Side-chain preferences of a minibinder against a methyltransferase family protein

A tryptophan ends the target chain, one of several in the loops that form the aromatic side of the binding site. The target is a methyltransferase family protein from Gammaproteobacteria, and the site also takes in a partly hydrophobic helix and a strand bearing arginines. All structures and binding outcomes described here come from computation, and none has been measured.

Target sequence: MKTSTQAIAALVDACEPDSIVAVGEQAQAIAQRWRDTHGQCQLTCLDAADTEQGLSLPRTQDLALVTDSLEHLSHPAGQTLIGQLRNYGTRQIGVLVTDGAGWSLTDFIGLGFRRQARIEEEGHNQTLYTYNISNYNHKRDWNNPRFWANPEMWGKAWW

Starting minibinder, 64 residues: QSEEELLEKYAMDFYYMYREKKIQQGVPENEIDYQSPEFLRGLKKFLAYMRRYDEEERRRQQHQ

Here is the predicted structure of the unmutated complex.
Amino acid sequence: MKTSTQAIAALVDACEPDSIVAVGEQAQAIAQRWRDTHGQCQLTCLDAADTEQGLSLPRTQDLALVTDSLEHLSHPAGQTLIGQLRNYGTRQIGVLVTDGAGWSLTDFIGLGFRRQARIEEEGHNQTLYTYNISNYNHKRDWNNPRFWANPEMWGKAWW
Amino acid sequence: QSEEELLEKYAMDFYYMYREKKIQQGVPENEIDYQSPEFLRGLKKFLAYMRRYDEEERRRQQHQ
Repeated sequence: MKTSTQAIAALVDACEPDSIVAVGEQAQAIAQRWRDTHGQCQLTCLDAADTEQGLSLPRTQDLALVTDSLEHLSHPAGQTLIGQLRNYGTRQIGVLVTDGAGWSLTDFIGLGFRRQARIEEEGHNQTLYTYNISNYNHKRDWNNPRFWANPEMWGKAWW
Repeated sequence: QSEEELLEKYAMDFYYMYREKKIQQGVPENEIDYQSPEFLRGLKKFLAYMRRYDEEERRRQQHQ
């Protein structure tokens, strides 16, 4: 059984970031613990409200963590935040959002995210969605020999 | 197989195929609309196809 903190910490460990932007209290706490043992890592901490005026980050970030934020932003403002993180060329993004807060799996698929984990804590359901820029240039995954080597799938008129 | 399970399993495959075909058509990457009726209808059609594909594969394995 994996907590939200454990799931996000695993993402941080796998990323080994030299820069983090952490939006929201839980994201900030996890990122600070990483920096406590990785002193060269640059950490930028923001509240959800800070993001509504637009992001201004000093450089491309290795990792963005967003927690405790989409629940407090309008849906368009949340889409803008995530879009800006992507536009900065952020290598990996983790977004934790409470189930029922107006964000669906389909919403995140349209932003290029995958569902990483469903998390149940004290009757409180959350979902961690992740984006990886290497998945953005994802020819290898959807070029899987068993699935996309079949010309019929690529050639079908889905729309 | 629930709709959510199909989304988790296959939707990102559709996302990347749609993106690649739009880029090949000359649509700038940052102008591709993944909330458009075109995208959503295509995704629904793709997931329905993949559900039948999974059911047929399960039946083939039962005869092996």

In the starting model, the binder's first helix runs from target R115, past I109 and G112, to Y136 and the tryptophan-rich loops. Its second helix meets target M153, W158 and W159. Each mutant is compared with the template, meaning the best design so far. Residues numbered up to 64 belong to the binder, and all higher numbers to the target.

For the E4N mutant, predicted affinity relative to the starting template falls. E4, near the beginning of the first helix, lies against target R115 and forms a salt bridge with it. Asparagine is shorter and uncharged, so loss of that pairing is a likely cause, although the mutant cannot be placed on the target reliably enough to tell.

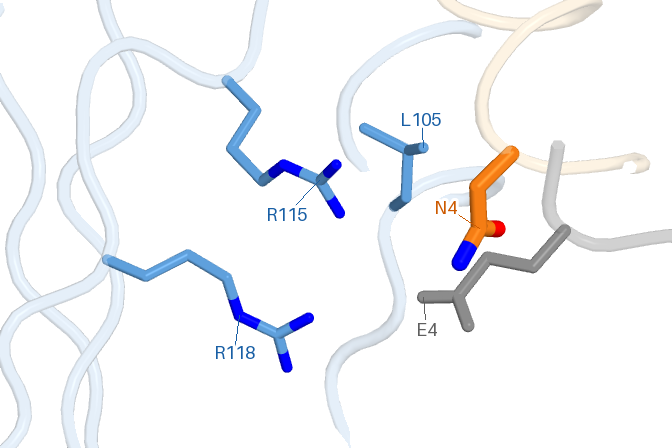
The E4N swap, with the old side chain in gray, the new one in orange, and target L105, R115 and R118 in blue. Throughout, dashed lines are the polar contacts of just the one model drawn; the description keeps to bonds found in a majority of the models.

Looking at E29D, the computed binding verdict is unfavorable. E29 reaches from the loop between the binder's helices to hydrogen-bond with target Y136. Aspartate keeps the charge but is one methylene shorter and may fail to span the gap; there is no dependable model of the complex to confirm this.

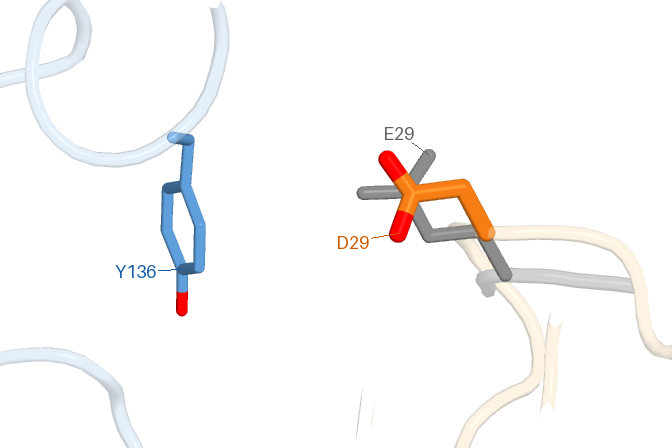
The E29D swap beside target Y136.

Against the template, the A11G mutant wins on predicted affinity. A11 in the first helix rests on target I109, which glycine only grazes. Elsewhere, binder L7 gains contact with target T106, and binder Q35 a hydrogen bond to target Q79. Glycine usually costs helix stability, but removing the methyl group may let the binder settle more favorably. A11G is carried forward.

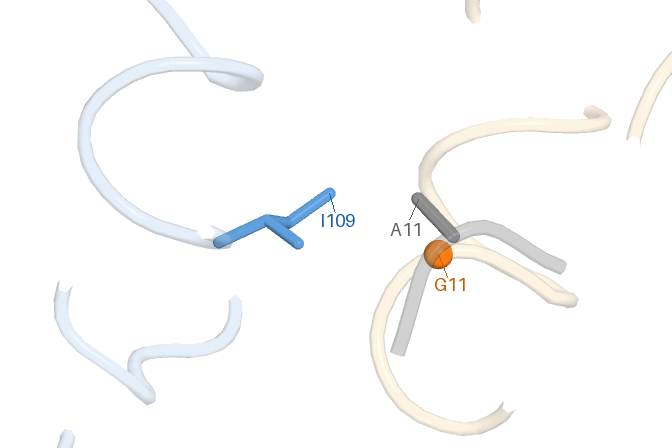
The A11G swap beside target I109.

With K21T, modelled binding is essentially unaffected. K21 in the first helix hydrogen-bonds to the backbone of target W154 and K156 and lies against W154 and W159. Threonine retains only the W159 contact, which suggests that the hydrogen bonds bring little net benefit, perhaps because water competes for them. The template keeps K21.

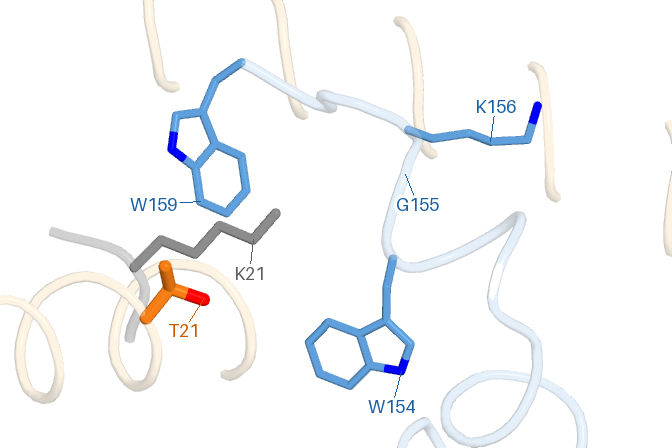
The K21T swap with target W154, G155, K156 and W159.

For the Y10E mutant, predicted affinity stays about level. Y10 in the first helix has no consistent partner, whereas glutamate forms a salt bridge with target R146, as binder D54 now does too. K21 loses its hydrogen bond to target W154. The cost of desolvating the charges may cancel their attraction, and the swap is not kept.

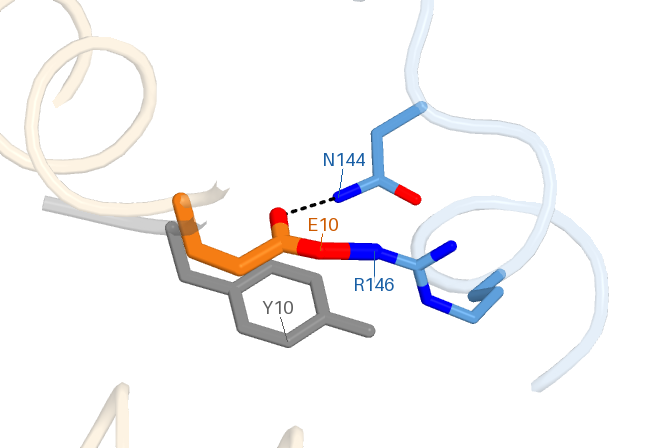
The Y10E swap with target N144 and R146.

For L7R, the predicted verdict is strongly unfavorable. L7 in the first helix sits against L105, T106 and I109 on the target helix. The mutant yields no trustworthy bound arrangement, but a long, charged side chain is plausibly a poor match for this largely nonpolar patch.

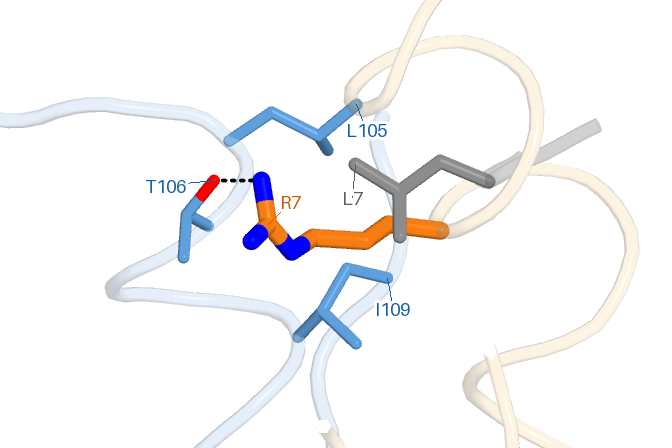
The L7R swap with target L105, T106 and I109.

The E38Y mutant roughly ties with the template on computed affinity. Glutamate and tyrosine both lean on target W159 from the second helix, and the ring appears to add little. Contacts shift elsewhere, with binder Y15 reaching target Y136 and binder L7 leaving target T106, among other changes. E38 stays.

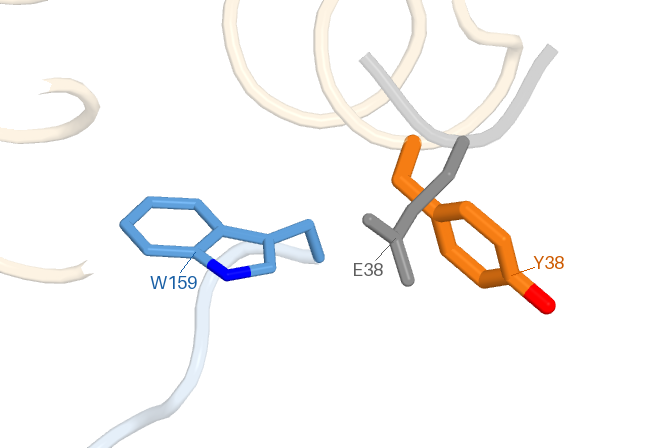
The E38Y swap beside target W159.

M17V leaves predicted binding much as it is. From the first helix, M17 touches target W142, F147, W154 and W158, while valine touches F147, W148 and W158. Binder K21 and K45 each lose a hydrogen bond to the target backbone. The aromatic cluster seems able to accommodate either hydrophobic shape, and the template retains methionine.

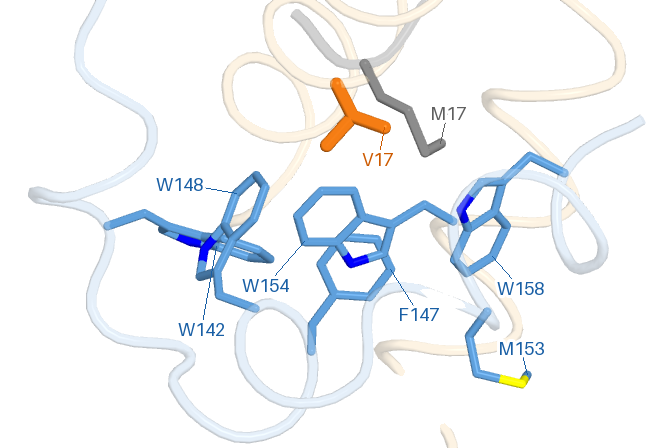
The M17V swap among target W142, F147, W148, M153, W154 and W158.

For the M12E mutant, expected affinity falls. M12 in the first helix lies over target I109, G112 and F113. Glutamate trades these contacts for a salt bridge to R114 and a hydrogen bond to N135, while binder Y16 loses touch with target W142. The new polar interactions apparently do not repay the lost nonpolar packing.

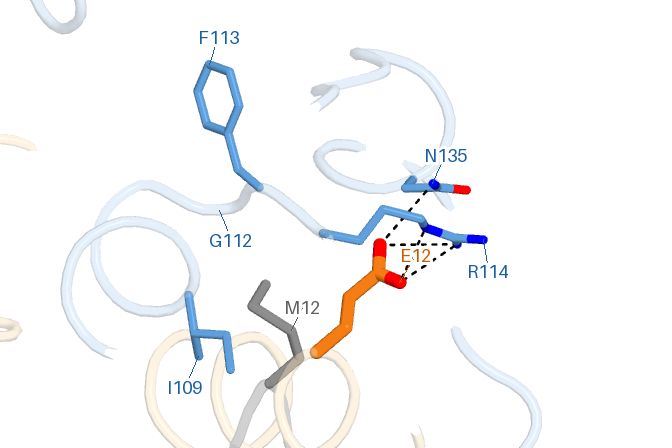
The M12E swap with target I109, G112, F113, R114 and N135.

Looking at Y34F, the modelled verdict is neutral. Either ring at this loop position covers target G110, so the hydroxyl seems dispensable. The L7 contact with target T106 and the Q35 hydrogen bond to target Q79 both disappear, which cautions against crediting them for the effect of A11G. Y34 stays.

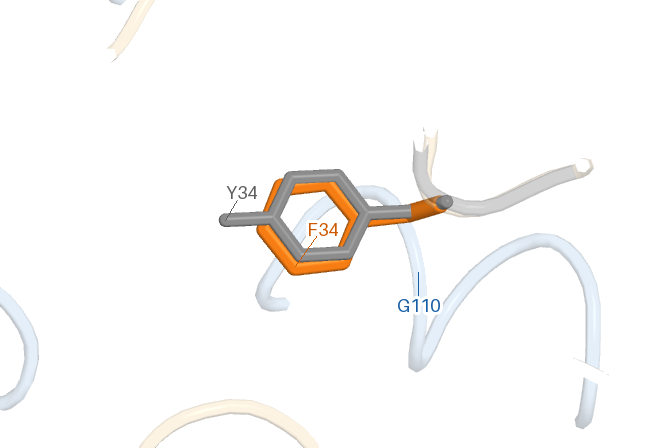
The Y34F swap beside target G110.

Against the template, the M12L mutant wins on computed affinity. Leucine preserves the contacts with target I109, G112 and F113 and adds R114, although binder L7 draws away from target T106 and I109. Unlike glutamate, leucine keeps the position nonpolar, and its branched, less flexible side chain may fit this surface better than methionine. M12L joins A11G in the template.

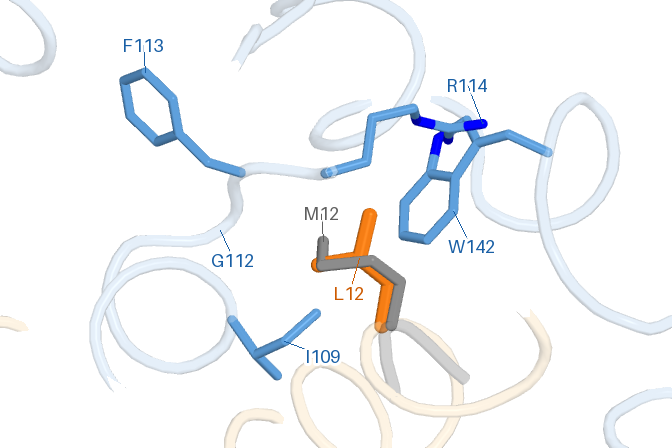
The M12L swap with target I109, G112, F113, R114 and W142.

With E4K, predicted binding is greatly diminished. In the current template, E4 forms salt bridges with target R115 and R118. Lysine instead puts a positive charge near R115, and binder K45 also loses its hydrogen bond to the backbone of target A157. Together with E4N, this points to a need for negative charge at position 4.

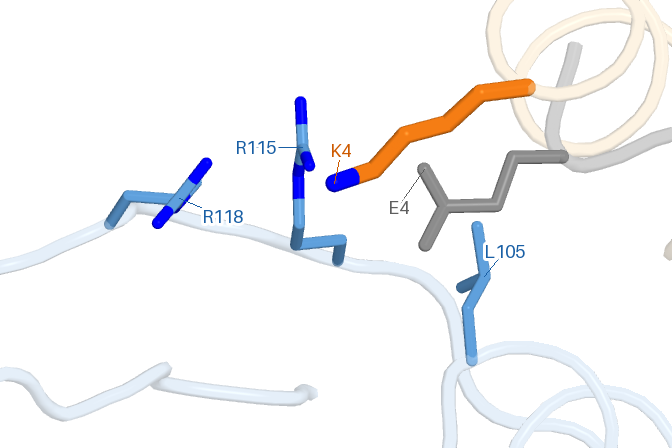
The E4K swap with target L105, R115 and R118.

For the Y53R mutant, modelled affinity holds roughly steady. Y53 in the second helix rests against target R146, whereas arginine rests against F147. One contact seems to substitute for the other, and the template is unchanged.

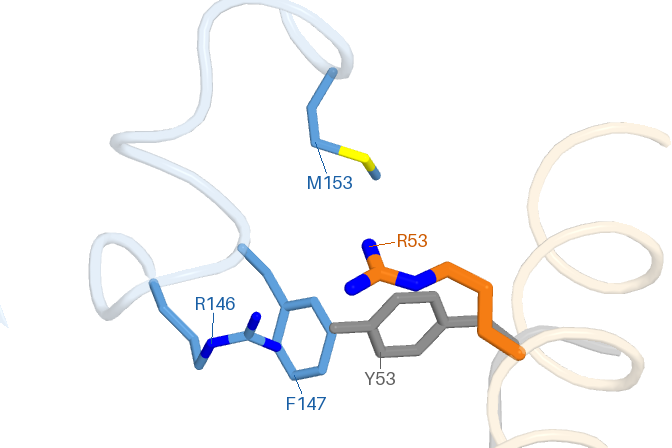
The Y53R swap with target R146, F147 and M153.

The computed verdict on R41E is neutral. R41 in the second helix only brushes target W158, and glutamate finds no lasting partner. A few contacts with the target's aromatic loops are gained or lost elsewhere. Charge reversal is probably tolerated because this position is peripheral, and the swap is not retained.

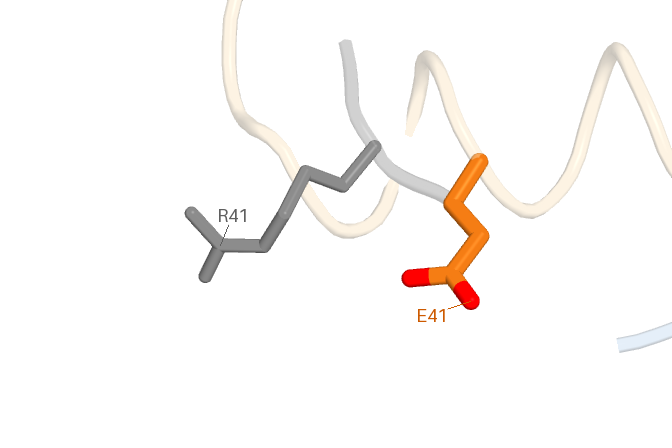
The R41E swap, with no target residue near enough to be drawn.

The Y15H mutant beats the template on predicted affinity. Y15 in the first helix hydrogen-bonds to target R86 and lies along I109 through G112. Histidine gives up R86 but hydrogen-bonds to the backbone of I109 and G110 and to Y136, while touching G110, G112 and Y136. Its smaller ring, whose nitrogens can donate or accept hydrogen bonds, seems to suit this accessible backbone, even though binder K45 and F46 lose interactions elsewhere. Y15H is carried forward.

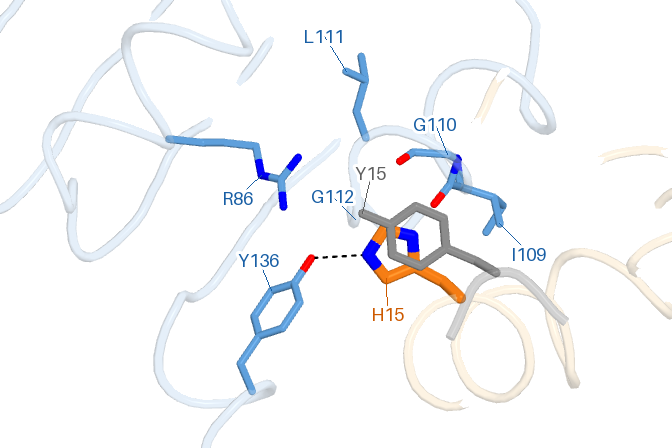
The Y15H swap with target R86, I109, G110, L111, G112 and Y136.

L12Y sharply diminishes modelled binding. Of leucine's partners, tyrosine keeps target G112 but leaves I109, F113 and R114, turning to hydrogen-bond with the backbone of N135 and Y136. Binder Y16 loses its contact with Y136, and new hydrogen bonds from binder R19 and Q35 do not compensate. The ring is probably too bulky for leucine's place; as with glutamate, moving away from I109 and F113 accompanies a poorer result.

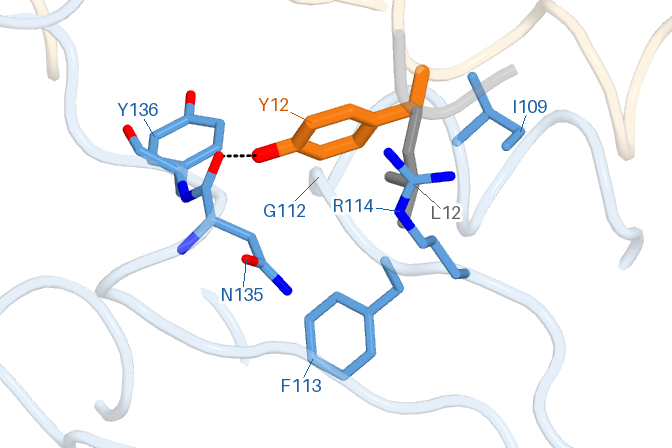
The L12Y swap with target I109, G112, F113, R114, N135 and Y136.

For the L7I mutant, predicted affinity stays near that of the template. Both isomers touch target L105, and shifts elsewhere, including binder R19 approaching the like-charged target R140, have no clear net effect. Set beside L7R, this suggests that nonpolar character matters more here than branching. L7 stays.

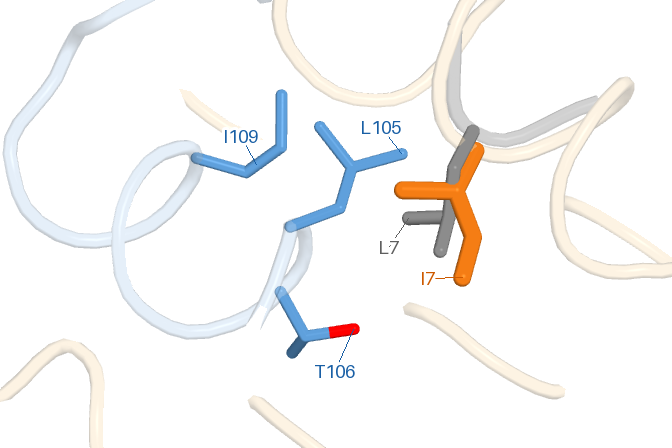
The L7I swap with target L105, T106 and I109.

Looking at G42L, the predicted verdict is neutral. G42 in the second helix scarcely reaches target W158, while leucine lies against both W158 and W159. However, binder F14 and M17 lose W158, and E38 loses W159. The added bulk appears to displace existing packing, and the swap is not kept.

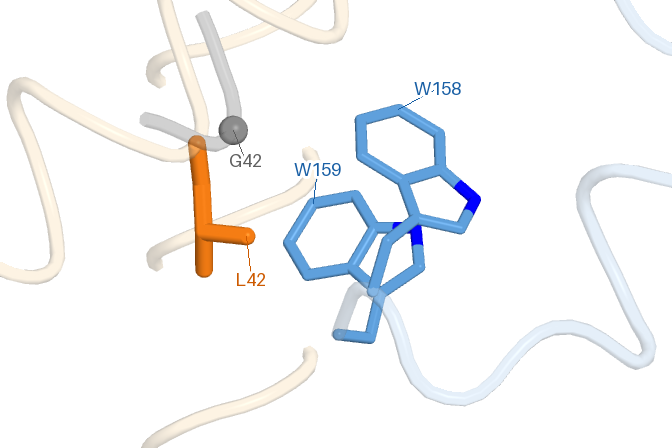
The G42L swap with target W158 and W159.

The best design of the series is A11G+M12L+Y15H. It ranks far above the start in predicted binding, and its interface is modelled with confidence.

Final sequence: QSEEELLEKYGLDFHYMYREKKIQQGVPENEIDYQSPEFLRGLKKFLAYMRRYDEEERRRQQHQ

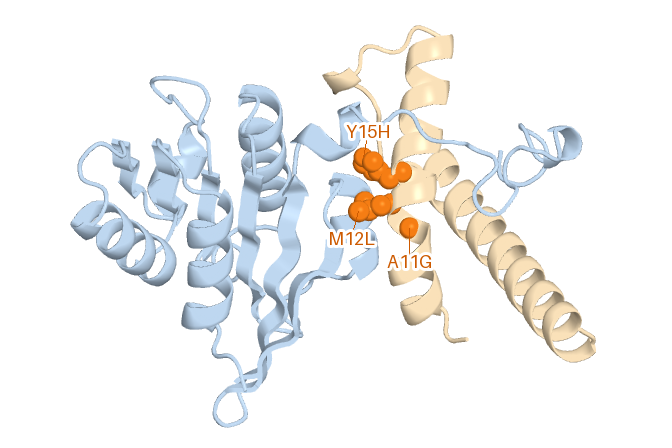
The final complex, with the target in pale blue, the binder in pale orange and the A11G+M12L+Y15H positions as orange spheres.

The predictions favor a binder whose first helix fits closely along the target from L105 to R115. Position 4 favors glutamate, which pairs with target R115 alongside binder E8, and position 7 favors an aliphatic side chain against target L105. Glycine is preferred to alanine at position 11. At position 12, leucine does best on the surface formed by target I109, G112, F113 and R114, and at position 15 histidine offers hydrogen bonds to the target backbone and Y136. In the binder loop, glutamate is preferred to aspartate at position 29, although it is not among the final design's contacts.

The target's aromatic loops, covered by binder F14, Y16, M17, Y18 and much of the second helix, appear more permissive, since the swaps tried on that side leave predicted binding about the same. The changes to avoid, on these predictions, are removing or reversing the charge at position 4, placing arginine at position 7, and putting a charged or bulky aromatic residue at position 12, where extra hydrogen bonds do not appear to replace a close nonpolar fit.